Researcher: The target is a hemerythrin-like domain-containing protein from Flavihumibacter, possibly just one domain of it, and the binder is an 86-residue minibinder.

Target sequence: MQRAEALQPLSRQHKAALMTCLLVRKGVSRQAPIATIVDFIRKSWEQDIAPHMAAEENVLLPLLNSHPKGKAFAATILRDHDLIRTSITHLPMDGTNYRLLGDIADMLEQHIRYEERIVFQEMQAFIPADTLNKLHITESSTAPVCNTYPVHFWE

Starting binder: QKKTPEELYDEVSDDFDKIARRFRRKIDDDDDDDDDDDDDELEAMIMALRYIKRLMLVYLIKGDDEKFNALVKAYKELMELVESRM

Computed backbone of the complex, before any changes:
């Protein structure tokens, strides 16, 4: 099943977020300075991930909640967003444990794949195309932090 | 000597990784897809362990030792059930 046009903006944002996860894991593997990895995560959160989650919470979740089959998906997405948001926003600048950083990246990646592989696939089947096409997801014209971050700690 | 939250989280993470690998091997070796309810229940329990671990991560980062320790207890109780069914 091809990705519905209305969902494609979210899928593009997911590709950038998956790159962010990959770069964090590379930084952990190479034992890059923890403060630099934390700064990268926080800037990616502020510019890219938080607005993406807000768009999902304000636009996607109400649509899911309006269908009986979508309610559990919406609850799981919101729960995952809360876990990711809390972990990133409370992360200290001098986080000294590479395991925590890798686990945050894994949690974000697993969440994105859940949305792409399960939620988007299923909702395209139970939500009428006309209803789905009324979604309007605004995309930023600003390149994601994973493309512009000046310290290439992952190399 | 009482382990720190970080040490407990490291132990939980190592234990979880071992159980997840054992389950994956069990599924691959059995190759039984005819609605095996025991494997479905075991998979659900392992997913619950993963969720509890994510909550431990969050409360470790927040420094909420009370909630972290409660989650460690819930994790250990569920892990005992999982191990008994492996």
């Amino acid at each position: 099943m091809q990705r519905a046009e209305a969902l494609q903006p979210l899928s593009r944002q997911h590709k950038a977020a998956l790159m962010t996860c990959l770069l964090v894991r590379k930084g952990v593997s190479r034992q890059a300075p923890i403060a630099t990895i934390v700064d990268f995560i926080r800037k990616s959160w502020e510019q890219d991930i938080a607005p993406h989650m807000a768009a999902e919470e304000n636009v996607l979740l109400p649509l899911l909640n309006s269908h009986p089959k979508g309610k559990a998906f919406a609850a799981t997405i919101l729960r995952d967003h809360d876990l990711i948001r809390t972990s990133i926003t409370h992360l200290p600048m001098d986080g000294t444990n590479y395991r925590l950083l890798g686990d945050i990246a894994d949690m974000l990646e697993q969440h994105i794949r859940y949305e792409e592989r399960i939620v988007f696939q299923e909702m395209q089947a139970f939500i009428p195309a006309d209803t789905l096409n009324k979604l309007h997801i605004t995309e930023s014209s600003t390149a994601p932090v994973c493309n512009t971050y000046p310290v290439h700690f992952w190399e | 000597q009482k382990k720190t939250p970080e040490e407990l989280y490291d132990e939980v993470s190592d234990d979880f990784d071992k159980i997840a690998r054992r389950f994956r091997r069990k599924i691959d070796d059995d190759d039984d897809d005819d609605d095996d309810d025991d494997d479905d229940e075991l998979e659900a329990m392992i997913m619950a362990l993963r969720y509890i671990k994510r909550l431990m991560l969050v409360y470790l980062i927040k420094g909420d030792d009370e909630k972290f320790n409660a989650l460690v207890k819930a994790y250990k109780e569920l892990m005992e059930l999982v191990e008994s069914r492996m």

Where do they meet?

Modeller: On a largely helical face of the target, where nonpolar Leu83, Leu91, Leu100, Ile104 and Met107 lie among Thr86, Ser87, His90 and the charged Arg99 and Asp103. The binder's second helix covers most of it, while its first helix sits by the two charges. All structures and effects on binding described here are computed predictions, not laboratory measurements.

Researcher: Take the starting binder as the reference, meaning the best design so far. Do Arg54 to Phe and Val58 to Trp, in its second helix, reduce affinity?

Modeller: Yes, predicted affinity falls sharply. Arg54 lies against target Met107 and hydrogen-bonds to Gln110. Phe54 loses that bond and spreads across the target from Leu83 to Met107, while Trp58 keeps valine's contact with target Thr86 but loses Leu83. The binder shifts, pulling its Tyr9 and Leu60 off target Leu100. Together, the rings may be too bulky for the original fit.

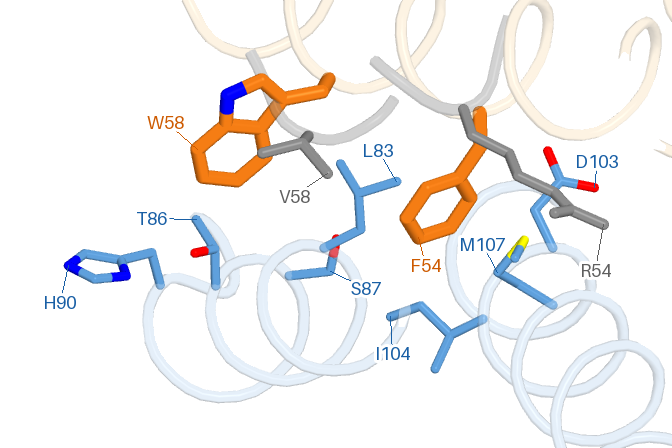
Arg54 to Phe and Val58 to Trp near target Leu83, Thr86 and Met107, with old side chains gray, new ones orange and target residues blue. These views use one predicted model apiece and draw its polar contacts as dashes; the text goes by what most predictions agree on, which may be fewer bonds.

Researcher: Good or bad for binding: Asp10 to Glu and Asp14 to Tyr, in the first helix?

Modeller: Neither, by prediction. Both aspartates form salt bridges with target Arg99. The longer Glu10 keeps its bridge and adds packing, whereas Tyr14 makes no lasting contact. Either the bridge from position 14 is dispensable or the two replacements offset each other.

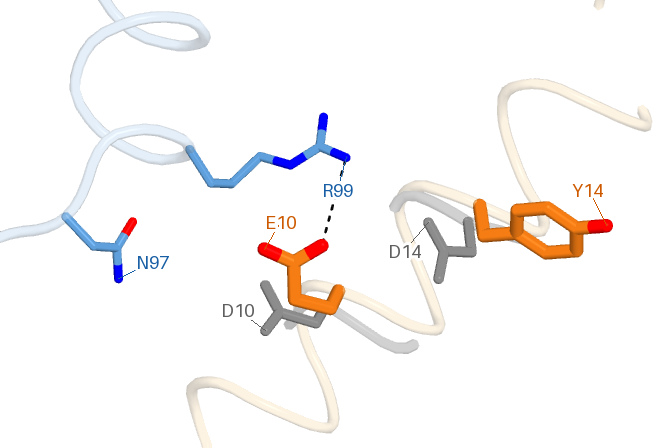
Asp10 to Glu and Asp14 to Tyr beside target Asn97 and Arg99.

Researcher: How does a variant with Arg54 to Ala and Leu57 to Tyr compare with the reference?

Modeller: It is predicted to underperform by a wide margin. Ala54 only grazes target Met107 and cannot bond to Gln110. Tyr57, a turn along the second helix, keeps leucine's contact with target Leu100 but loses Asp103. The binder also shifts, separating its Val58 from target Leu83 and its Ile61 from target Leu91. That lost nonpolar packing may explain the drop.

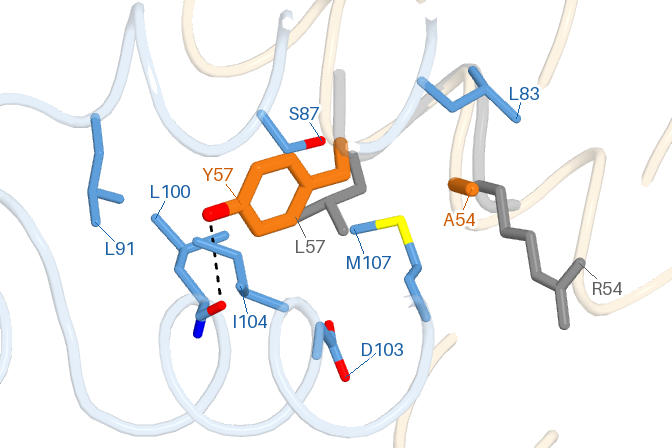
Arg54 to Ala and Leu57 to Tyr near target Leu100, Asp103 and Met107.

Researcher: Should a variant with Asp10 to Ile and Arg54 to Asn bind worse than the reference?

Modeller: No, it is expected to bind better, and it becomes the reference. Ile10 gives up the salt bridge to target Arg99, and Asn54 stays against target Met107 without bonding to Gln110. Elsewhere, binder Lys53 loses its bridge to target Asp103, but hydrogen bonds appear from binder Glu6 to target Asn97 and from binder Ser13 to target Arg99 and Asp103. These may outweigh the losses, though neither replacement can be credited alone.

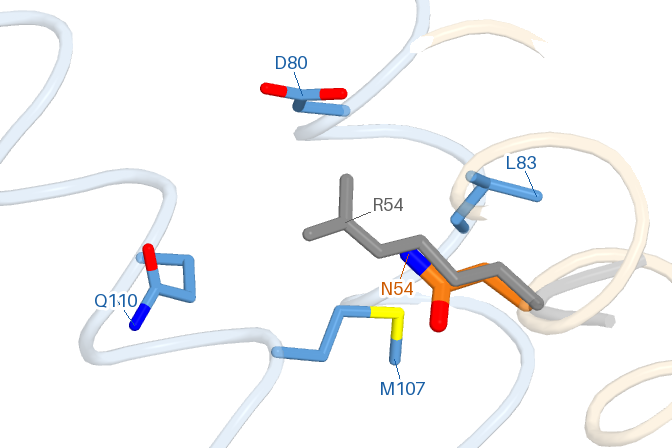
Arg54 to Asn beside target Leu83, Met107 and Gln110.

Researcher: Is binding gained or reduced with Asp17 to Gln and Val58 to Ile?

Modeller: Reduced, in the prediction. In the reference, Asp17 of the first helix forms a salt bridge with target Arg99, which neutral glutamine only brushes. Ile58 retains target Leu83 and Thr86 and adds Ser87. The lost charge pair seems the likelier cause, although the variant doesn't isolate it.

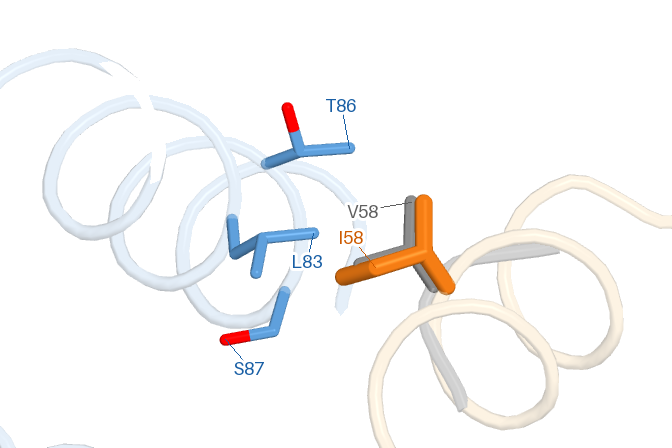
Val58 to Ile beside target Leu83, Thr86 and Ser87.

Researcher: Rate Ile10 to Gln with Lys53 to Tyr: helps, hurts or neutral?

Modeller: It hurts predicted binding badly. Gln10 loses isoleucine's light contact with target Arg99. On the second helix, Lys53 only skims target Asp103, whereas Tyr53 hydrogen-bonds to both Asp103 and Arg99. However, binder Glu6, Tyr9 and Ser13 each lose an interaction, so the tyrosine may be competing with the first helix for the same patch.

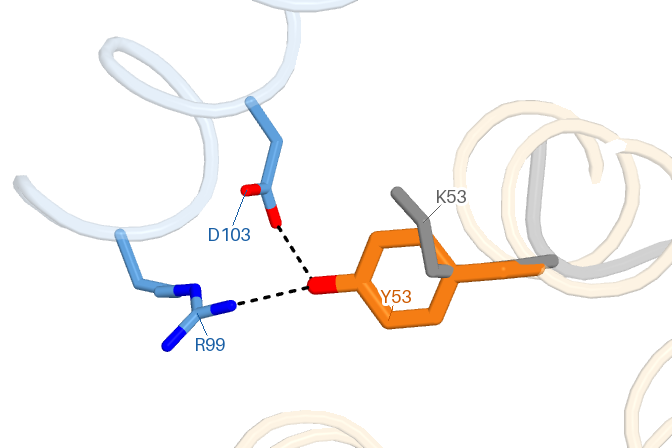
Lys53 to Tyr beside target Arg99 and Asp103.

Researcher: Do Arg50 to Tyr and Asn54 to Glu, both in the second helix, reduce affinity?

Modeller: Yes, the computed loss is large. In the reference, Arg50 rests on target Gln110 and Asn54 on target Met107. The variant cannot be placed reliably on the target, so there are no new contacts to interpret. Removing a positive charge and adding a negative one may suit this end of the site poorly.

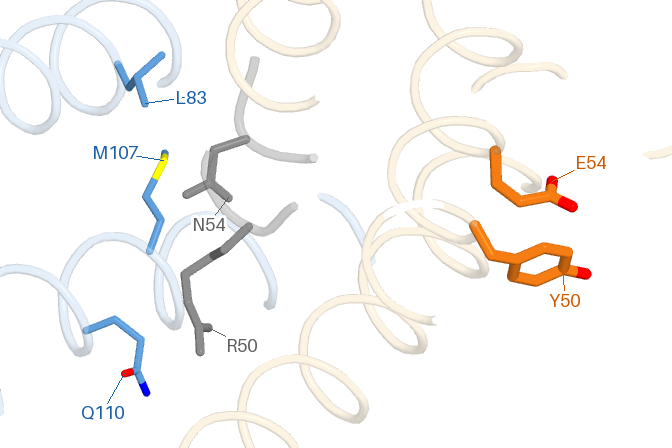
Arg50 to Tyr and Asn54 to Glu, laid onto the earlier design's pose, near target Leu83, Met107 and Gln110.

Researcher: Are Asp14 to Glu and Ile61 to Leu good or bad for binding?

Modeller: Good, according to the prediction, and both carry forward into the new reference. Glu14 trades the salt bridge with target Arg99 for a glancing contact. Leu61, on the second helix, keeps target Ser87, His90 and Leu91 but loses Ile104, and binder Leu57 leaves target Asp103. These losses don't explain the gain. Leucine generally suits a helix better than isoleucine, as glutamate does compared with aspartate, which might contribute.

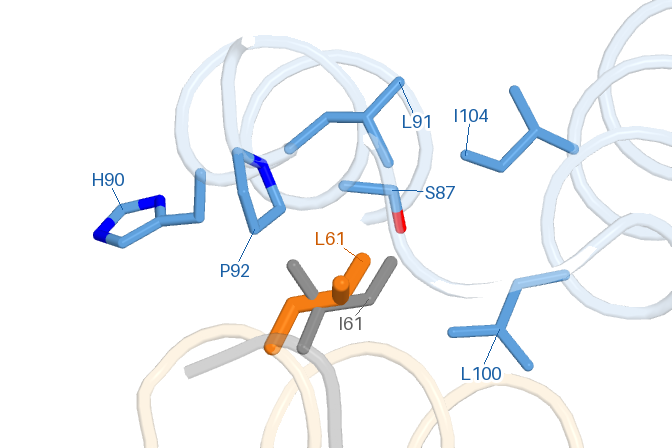
Ile61 to Leu among target Ser87, His90, Leu91 and Ile104.

Researcher: Evaluate Asp28 to Arg with Tyr51 to His against that reference.

Modeller: The prediction is a probable match, so the reference stays. Position 28, in the first helix, has no stable contact with either charge. On the second helix, Tyr51 lies against target Arg79 and Leu83, and the smaller histidine keeps only Arg79. The ring's reach to Leu83 appears dispensable.

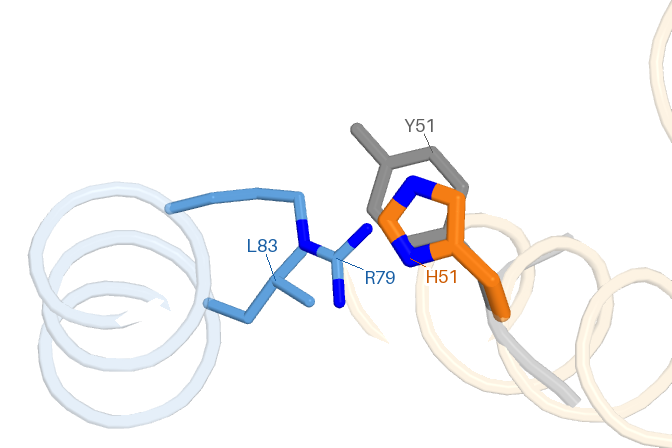
Tyr51 to His beside target Arg79 and Leu83.

Researcher: Would Val58 to Ala with Glu77 to Ala bind worse than the reference?

Modeller: No, it is expected to bind about equally well. Ala58 still meets target Thr86 but no longer reaches Leu83. Binder position 77, in the third helix, stays out of the interface. Valine's extra carbons seem to add little here.

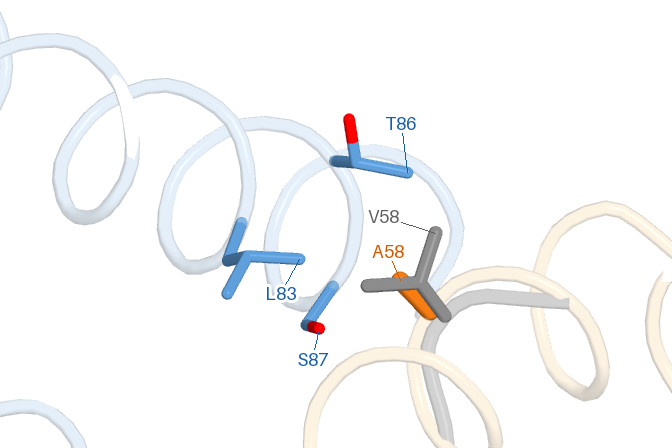
Val58 to Ala beside target Leu83, Thr86 and Ser87.

Researcher: Is binding gained or reduced when Val58 to Ala comes with Lys26 to His?

Modeller: Neither; modelled binding is essentially unchanged. Position 26, in the first helix, holds no target residue before or after. Ala58 again keeps target Thr86 and loses Leu83. Binder Leu60 also comes away from target Leu100, which suggests that this contact can be spared.

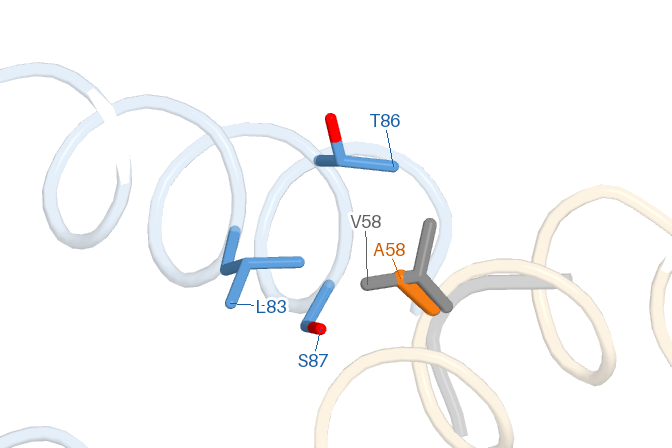
Val58 to Ala with target Leu83, Thr86 and Ser87.

Researcher: Do Leu55 to Phe and Leu61 to Lys help, hurt or make no difference?

Modeller: They hurt predicted binding severely. Both leucines project from the second helix, Leu55 onto target Leu83 and Leu61 onto target Ser87, His90 and Leu91. No trustworthy arrangement emerges for the variant. Burying a charge beside target Leu91 could be costly, but crowding by phenylalanine is also possible.

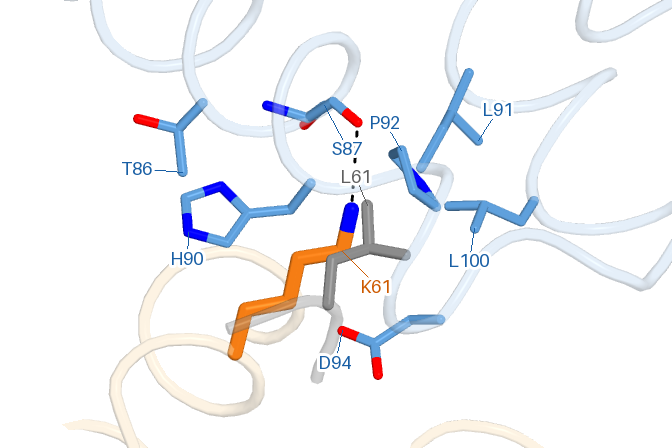
Leu61 to Lys near target Ser87, His90 and Leu91.

Researcher: Does Glu6 to Leu with Asp36 to Ser lower affinity?

Modeller: No, computed affinity stays about where it is. Early in the first helix, Glu6 hydrogen-bonds to Asn97 in a target loop, while Leu6 instead leans on target Leu100. Nonpolar packing may compensate for the lost bond. Position 36 sits in a binder loop and engages the target in neither form.

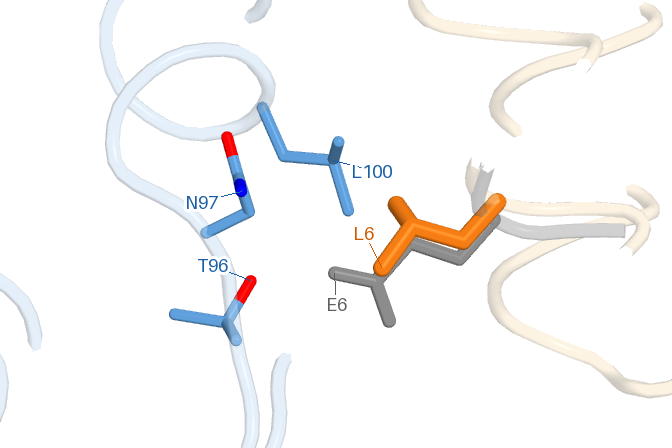
Glu6 to Leu near target Thr96, Asn97 and Leu100.

Researcher: Good or bad: Asp35 to Glu with Leu71 to Ala?

Modeller: Neither, as modelled. Position 35 is in a binder loop and position 71 in the third helix. Neither makes a lasting target contact before or after replacement, which fits the lack of effect.

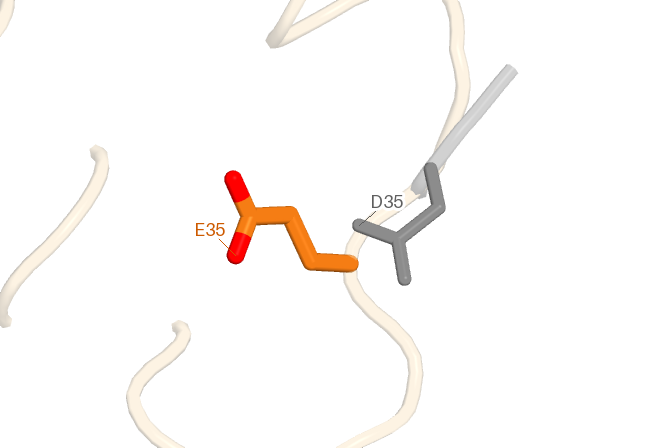
Asp35 to Glu, with no target residue near enough to draw.

Researcher: How does Val58 to Ala with Tyr59 to Met measure up to the reference?

Modeller: It is predicted to roughly match it. Ala58 retains only target Thr86, and neighbouring binder position 59 has no steady partner as tyrosine or methionine. Binder Leu57 regains target Asp103 while binder Leu60 loses target Leu100, with no evident net effect.

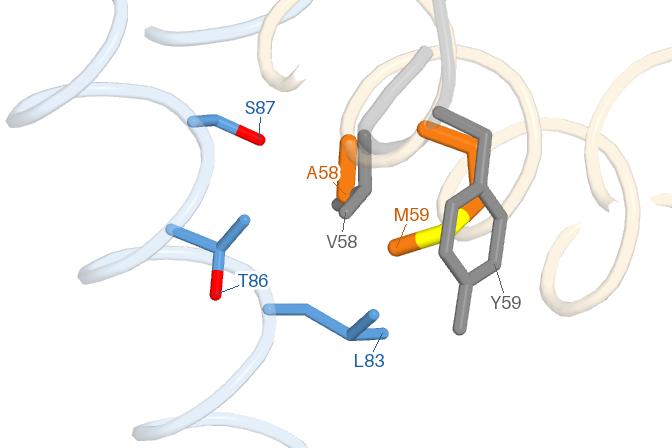
Val58 to Ala and Tyr59 to Met, with target Leu83, Thr86 and Ser87.

Researcher: Should a variant with Glu14 to Asp and Leu55 to Val bind worse?

Modeller: No, the prediction is about the same. Back as aspartate, position 14 still only brushes target Arg99, and binder Ile10 stops packing against that arginine. Val55 preserves leucine's contact with target Leu83, so a smaller nonpolar side chain seems sufficient there.

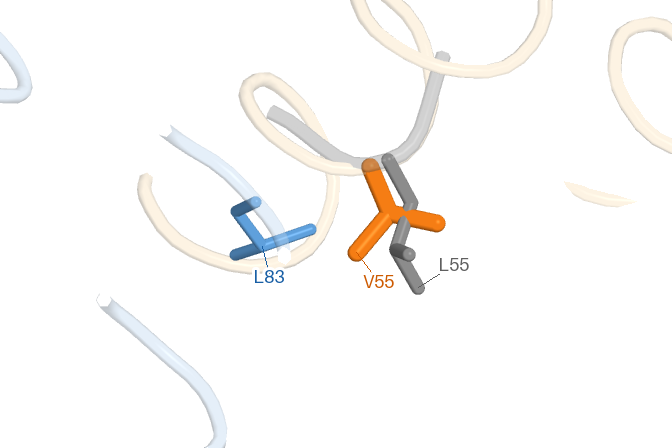
Leu55 to Val beside target Leu83.

Researcher: Is binding gained or reduced with Glu6 to Asp and Val58 to Met?

Modeller: Neither, by prediction. The shorter Asp6 loses the hydrogen bond to target Asn97, while Met58 keeps target Leu83 and Thr86, perhaps because its flexible chain adapts to the space. Binder Asn54 takes over from binder Leu55 against target Leu83, binder Ile10 reaches target Asn97, and binder Leu61 reaches target Leu100. These exchanges may balance out.

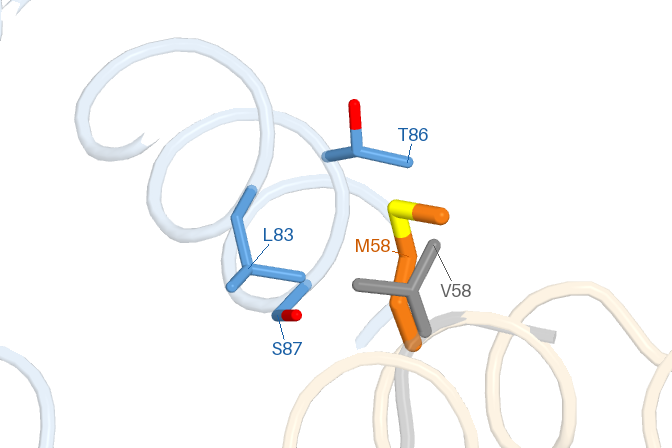
Val58 to Met beside target Leu83, Thr86 and Ser87.

Researcher: Rate Asn54 to Ile with Leu61 to His: helpful, harmful or neutral?

Modeller: Very harmful to predicted binding. The binder adopts a different pose, with position 54 moving from target Met107 to Leu100, and position 61 leaving target Ser87, His90 and Leu91 for Gly95. A polar ring may fit leucine's place poorly, though Ile54 could share the responsibility.

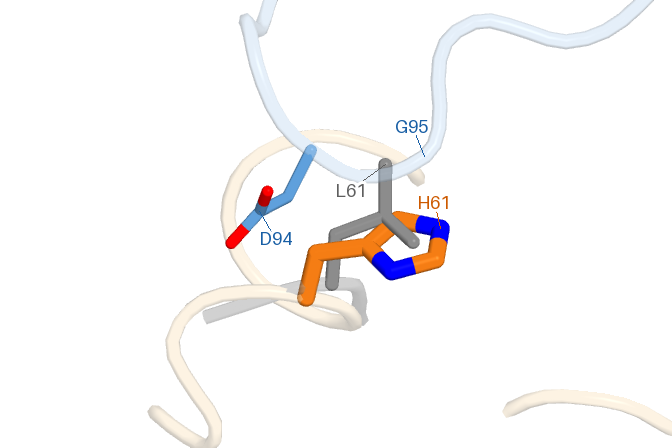
Leu61 to His near target Asp94 and Gly95, with the old binder laid onto the new pose.

Researcher: Which design is best overall?

Modeller: The one carrying Asp10 to Ile, Asp14 to Glu, Arg54 to Asn and Ile61 to Leu. It is predicted to bind far better than the starting binder, and its interface is modelled with confidence.

Its sequence: QKKTPEELYIEVSEDFDKIARRFRRKIDDDDDDDDDDDDDELEAMIMALRYIKNLMLVYLLKGDDEKFNALVKAYKELMELVESRM

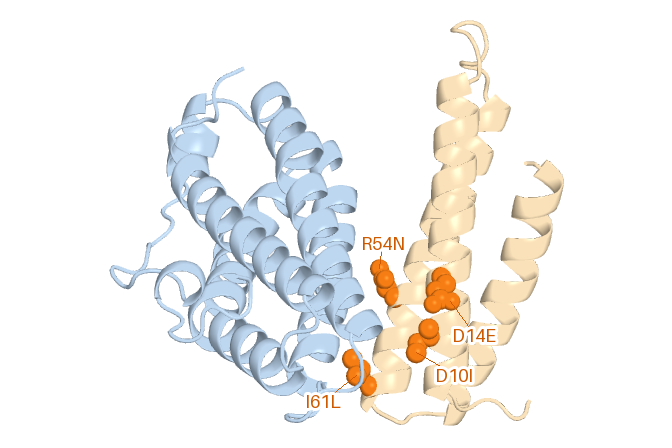
The final complex, with the target pale blue, the binder pale orange and side chains that differ from the start as orange spheres.

Researcher: What does this target want from a binder?

Modeller: The predictions favor moderately sized nonpolar side chains along the binder's second helix: Leu61 against target Ser87, His90 and Leu91, Leu57 against target Leu100, and leucine or valine at 55 against target Leu83. Position 58 accepts valine, alanine or methionine. Around these, binder Asn54 meets target Met107, tyrosine or histidine at 51 meets target Arg79, and binder Lys62 lies on target Thr86 and His90.

On the first helix, they favor polar partners for the target's charges: Tyr9 and Ser13 hydrogen-bonding to target Asp103, and Ser13 and an acidic Asp17 engaging target Arg99. Binder positions 6 and 14 look more permissive.

They argue against lysine or histidine at 61, tyrosine at 53 or 57, large rings at 54 and 58 together, Tyr50 with Glu54, and Gln17 with Ile58. All these warnings come from paired replacements, so individual blame is uncertain. New contacts can accompany weaker predicted binding, especially when the binder shifts or existing hydrogen bonds are lost.